Engineer: The target is a bacterial UPF0033 domain-containing protein: MAEIEIQATAVLDARGLLCPMPIVKIAKAMKGLEPGDVLRVLATDRGSIADVPAWAGSTGNVLLDWHQEGDALVFLLRKGGEG

The starting nanobody, numbered sequentially, is: DVQLVESGGGLVQPGGSLRLSCAASGFVASLDVEGWFRQAPGKEREFIGAITLILGSTYYAVSEKGRFTISRDNSKNTLYLQMNSLRPEDTAVYYCAANEDDIVSRYARAWDYWGQGTLVTVSS

Analyst: All structures and binding effects here are computed estimates, untested by experiment.

Engineer: What happens with T to R at position 58 and S to F at position 105 of the binder?

Analyst: The pair is predicted to impair binding. T58 in CDR2 only grazes target E3 and I4, as S105 in CDR3 does target T9 and A10. The variant cannot be placed reliably, so contacts offer no explanation.

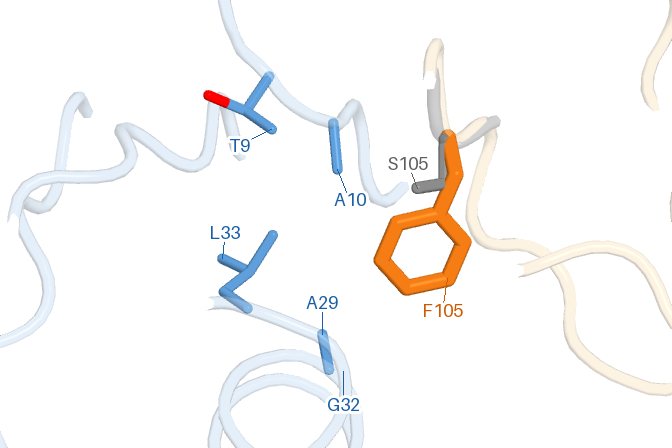
S to F at position 105 near target T9 and A10, with the old side chain gray, the new orange and target residues blue. Throughout, dashed lines are the polar contacts of just the one model drawn; some don't hold up in repeat predictions, and the text doesn't count them.

Engineer: And V to E at position 104 with R to L at position 106?

Analyst: A much weaker binder is expected. The original CDR3 residues form backbone hydrogen bonds with target V11 and T9. Charge beside nonpolar V11 may be unfavorable, but the new pose is uncertain.

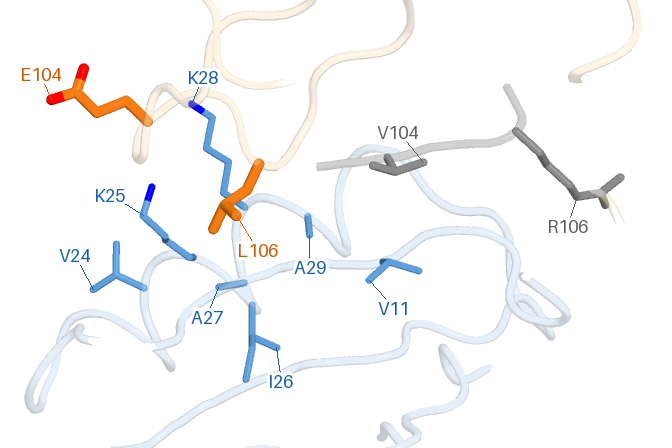
V to E at position 104 and R to L at position 106, overlaid on the earlier pose, with target V11 and K28.

Engineer: What about Y to R at position 59 and V to K at position 104?

Analyst: They are predicted to impair binding severely. Y59 in CDR2 rests against target I4 and V11, a hydrophobic patch that probably suits charges poorly. No dependable pose shows the new contacts.

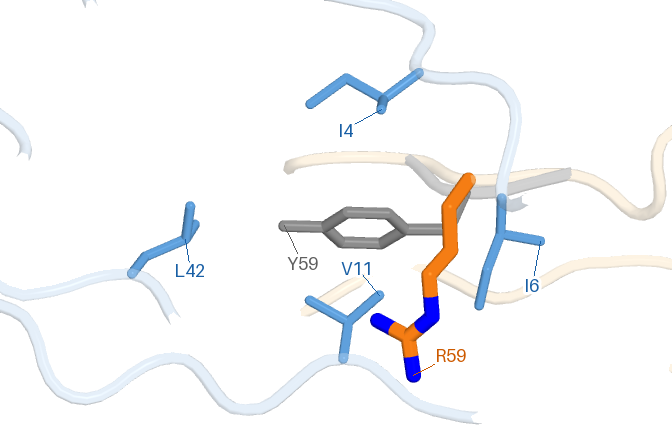
Y to R at position 59, overlaid on the earlier pose, near target I4 and V11.

Engineer: Suppose it is Y to F at position 59 and V to F at position 104?

Analyst: That is expected to be a weaker binder. Position 59 loses its hydroxyl and 104 gains bulk beside target V11, but with the placement uncertain, the cause is unclear.

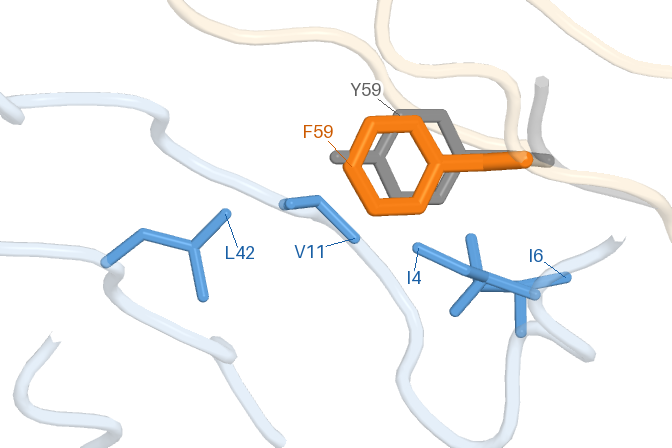
Y to F at position 59 near target I4, I6 and V11.

Engineer: How do T to F at position 52 and L to Y at position 55 fare?

Analyst: These CDR2 substitutions are predicted to improve binding and enter the baseline. T52 has no stable contact, whereas F52 lies against target V11 and D13. L55 only brushes target D13 and R15, while Y55 packs against both and hydrogen-bonds to the R15 backbone. The rings plausibly cover unused surface.

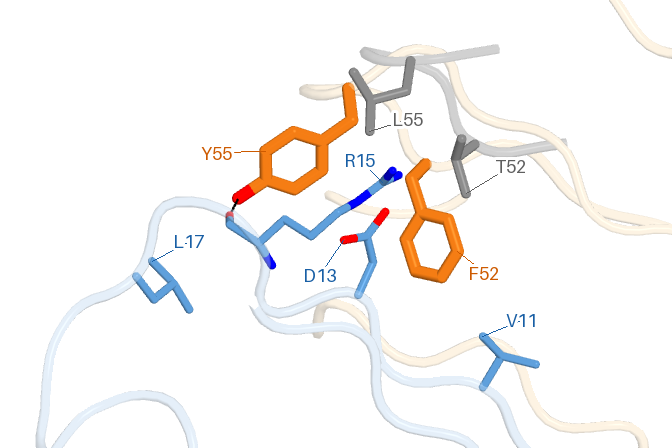
T to F at position 52 and L to Y at position 55 near target V11, D13 and R15.

Engineer: Then T to I at position 58 and V to I at position 104?

Analyst: This is expected to be a much stronger binder, and becomes the baseline. Contacts don't explain it: neither residue at 58 touches the target steadily, and 104 keeps its backbone bond to target V11.

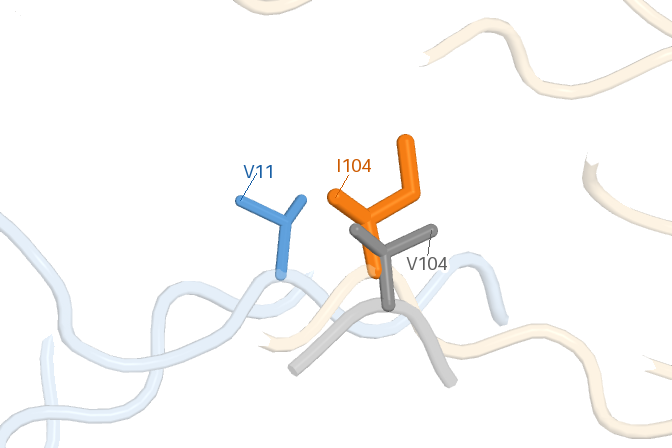
V to I at position 104 beside target V11.

Engineer: What follows from S to D at position 57 and D to N at position 102?

Analyst: Binding is predicted to improve, so both join the baseline. At 57, a hydrogen bond to target R15 becomes a salt bridge. Position 102 loses its salt bridge to target K25 but keeps its packing and backbone bond with target D13, where a neutral amide may avoid repulsion. Binder I58 also gains contacts with target A2 and E3.

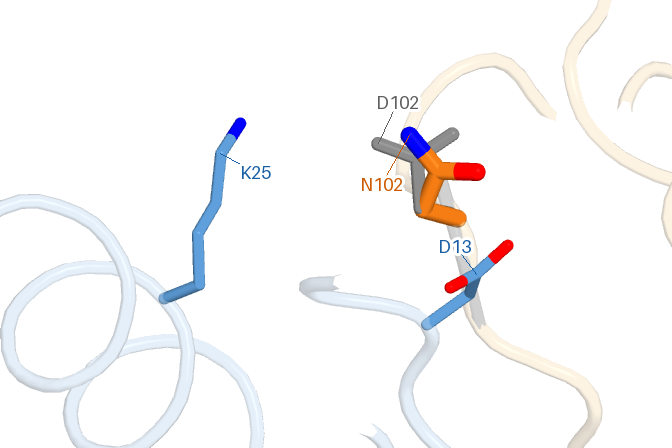
D to N at position 102 near target D13 and K25.

Engineer: And D to N at position 57 with R to N at position 109?

Analyst: The pair is predicted to impair binding greatly. Salt bridges vanish in both loops: N57 only hydrogen-bonds to target R15, and N109 loses arginine's pairing with target E34, plus its bond to the G32 backbone.

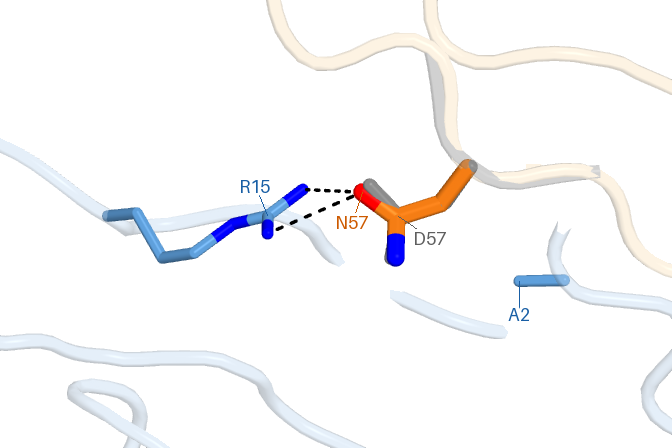
D to N at position 57 near target A2 and R15.

Engineer: What about F to Y at position 52 and Y to L at position 107?

Analyst: Expect a far weaker binder. Y52 keeps its packing and adds a hydrogen bond to the target's V11 backbone. However, Y107 covers target T9, L33 and D37 and hydrogen-bonds to D37, while leucine reaches only T9, probably the costlier change.

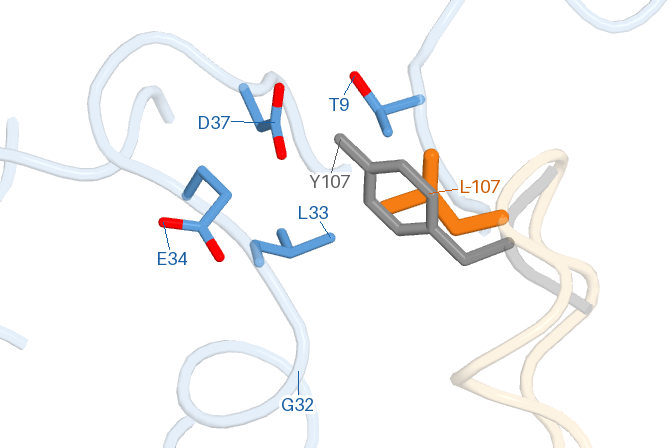
Y to L at position 107 near target T9, L33 and D37.

Engineer: How about Y to R at position 55 and S to P at position 105?

Analyst: Together they are predicted to impair binding. R55 still packs against target R15 and gains a salt bridge to D13, but brings like charges together. P105, like serine, hardly touches the target and may constrain the loop.

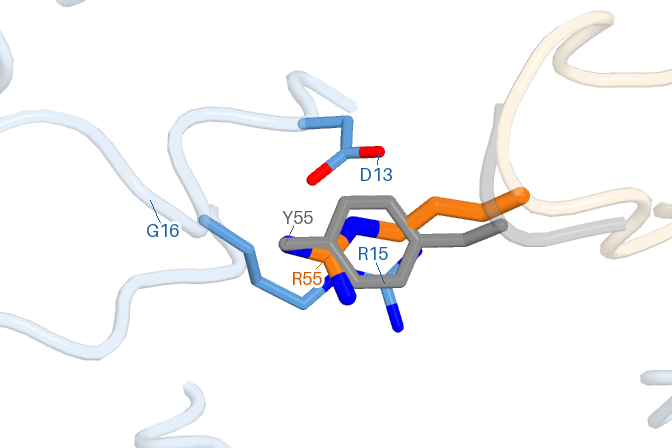
Y to R at position 55 near target D13 and R15.

Engineer: This round has F to T at position 52 and S to M at position 105. The result?

Analyst: A weaker binder is expected. M105 gains packing against target A10, A29, G32 and L33, but T52 leaves target V11 and only skims D13. Losing the ring may outweigh the added contact.

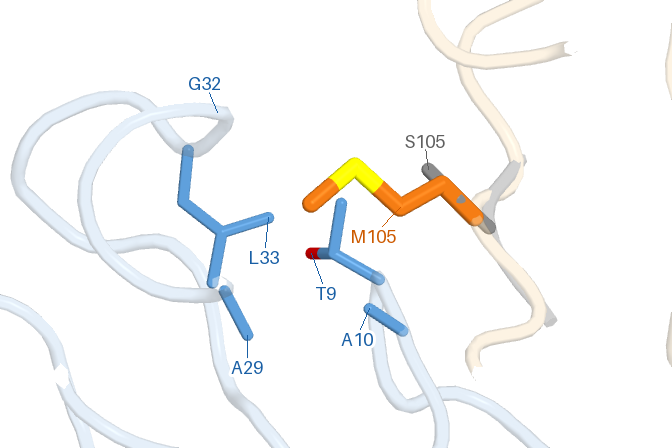
S to M at position 105 near target A10, A29, G32 and L33.

Engineer: And I to W at position 104 with R to L at position 106?

Analyst: They are predicted to impair binding sharply. Both keep their backbone pairing, and W104 adds packing against target A10 and V11. But leucine cannot replace arginine's hydrogen bonds to the target backbone at I6 and A8. Binder I58 and Y60 also lose backbone bonds to target A2 and I4.

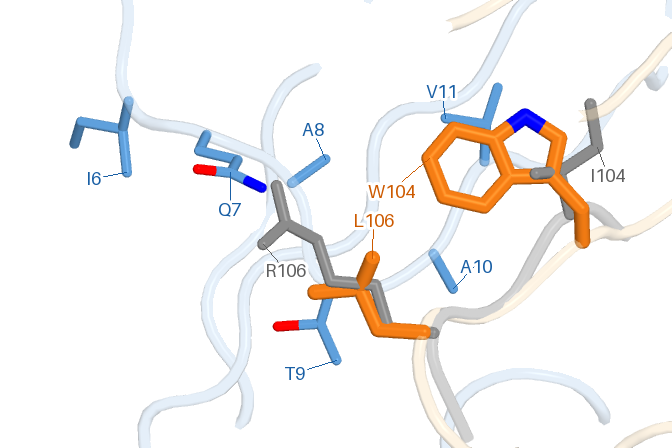
I to W at position 104 and R to L at position 106 along target I6 through V11.

Engineer: What do F to L at position 52 and Y to T at position 59 do?

Analyst: They are expected to give a weaker binder. L52 keeps target D13 but loses V11, and T59 gives up tyrosine's contacts with target I4, I6 and V11. The smaller side chains seem to leave that hydrophobic patch uncovered.

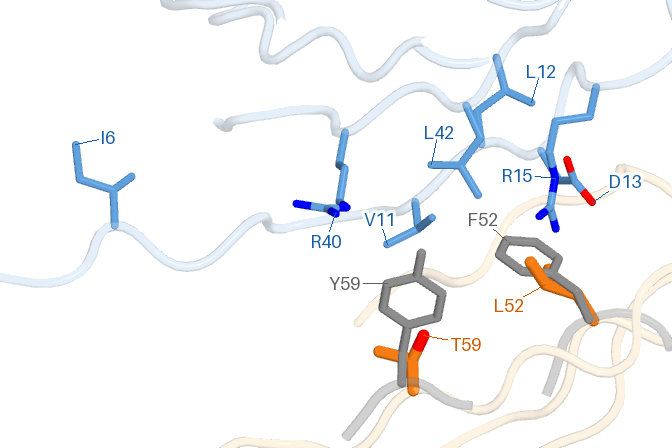
F to L at position 52 and Y to T at position 59 near target I6, V11 and D13.

Engineer: And F to K at position 52 with Y to F at position 59?

Analyst: Binding is predicted to be heavily impaired. K52 forms a salt bridge with target D13 but loses V11, while F59 keeps target I4 and V11 but loses I6. The charge pair apparently cannot replace the nonpolar packing.

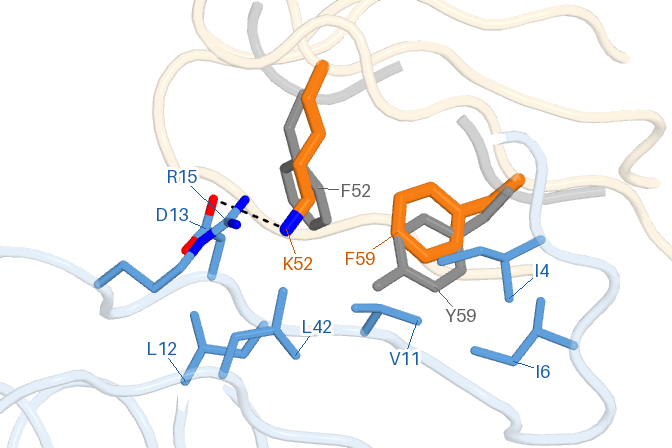
F to K at position 52 and Y to F at position 59 near target I4, I6, V11 and D13.

Engineer: What about D to K at position 101 and Y to T at position 107?

Analyst: This variant is expected to be a weaker binder. Reversing the charge at 101 removes a salt bridge to target K28, and T107 merely grazes target T9, losing L33 and D37. Binder R109 also lets go of target G32 and E34.

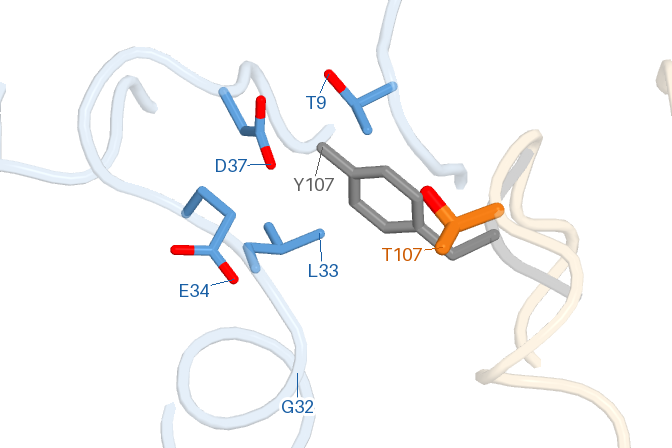
Y to T at position 107 near target T9, L33 and D37.

Engineer: Then I to T at position 58 and N to G at position 102?

Analyst: Predicted binding is about unchanged, and the baseline stays. T58 loses target M1, A2 and E3 but keeps a backbone bond to I4. G102 loses packing but keeps its backbone bond to target D13. These side chains seem dispensable, hinting that I104 mattered more than I58 when they arrived together.

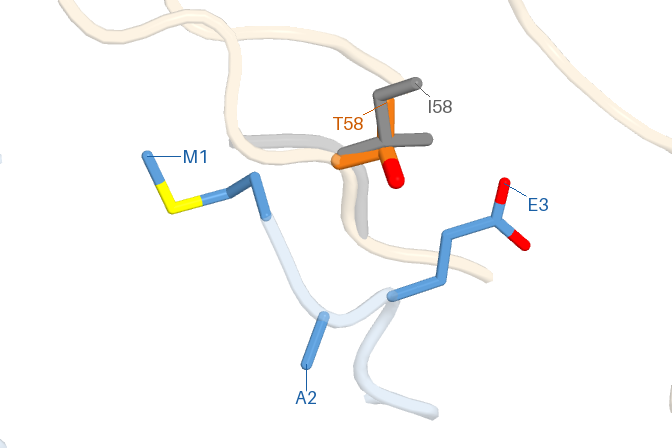
I to T at position 58 near target M1, A2 and E3.

Engineer: How do G to R at position 56 and D to Y at position 57 fare?

Analyst: They are predicted to impair binding. Position 56 makes little contact either way. Y57 hydrogen-bonds to target R40 and meets L42, but the R15 salt bridge goes, as do binder I58's backbone bonds to target A2 and I4.

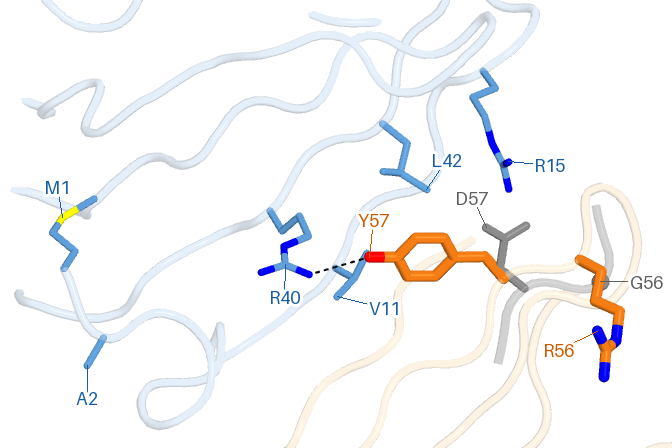
G to R at position 56 and D to Y at position 57 near target R15, R40 and L42.

Engineer: And N to K at position 102 with I to M at position 104?

Analyst: The expectation is a weaker binder. Both backbone bonds persist, and packing is added against target L17 and V11, so contacts don't account for it. Beta-branched isoleucine may better support the extended backbone at 104.

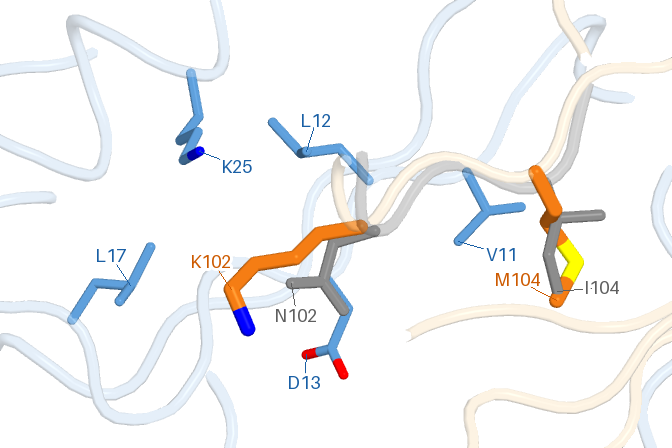
N to K at position 102 and I to M at position 104 near target V11, D13 and L17.

Engineer: What about N to G at position 102 and Y to G at position 107?

Analyst: That is predicted to impair binding. G102 retains its backbone bond to target D13, but G107 loses all of tyrosine's contacts. Since G102 appeared in the neutral round, position 107 is the likelier cause.

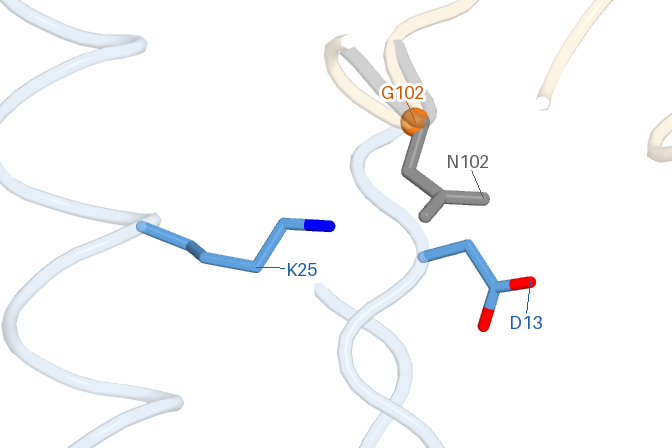
N to G at position 102 near target D13 and K25.

Engineer: Which design ranks highest overall?

Analyst: The baseline carrying F52, Y55, D57, I58, N102 and I104, expected to be a much stronger binder than the start: DVQLVESGGGLVQPGGSLRLSCAASGFVASLDVEGWFRQAPGKEREFIGAIFLIYGDIYYAVSEKGRFTISRDNSKNTLYLQMNSLRPEDTAVYYCAANEDNIISRYARAWDYWGQGTLVTVSS

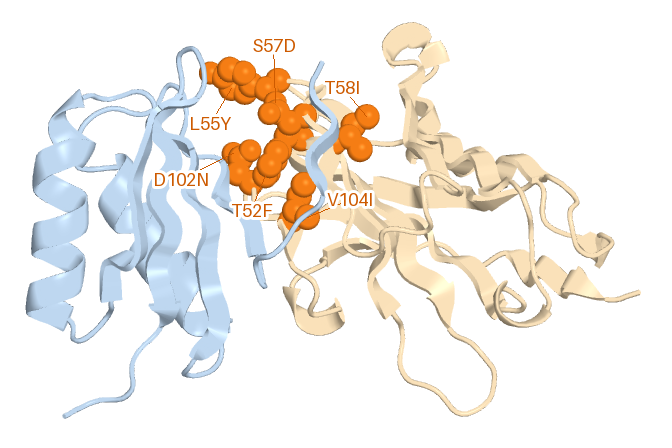
The final complex, with the target pale blue, the binder pale orange and side chains that differ from the start as orange spheres.

Engineer: What does this target want from a binder?

Analyst: Substitutions came in pairs, so individual roles are inferred. In CDR2, the predictions favor aromatic rings at 52 and 55 over target V11, D13 and R15, tyrosine at 59 on target I4, I6 and V11, and an acid at 57 facing target R15.

In CDR3, they favor backbone pairing with target T9, V11 and D13, with isoleucine at 104, arginine at 106 reaching the target backbone, and tyrosine at 107 against target L33 and D37. Binder D101 and R109 complement target K28 and E34, while 58 and 102 look more tolerant.

They disfavor shrinking the aromatic residues, placing positive charge at 52, 55 or 59, putting charge or extra bulk at 104, and removing the salt bridges at 57 and 109.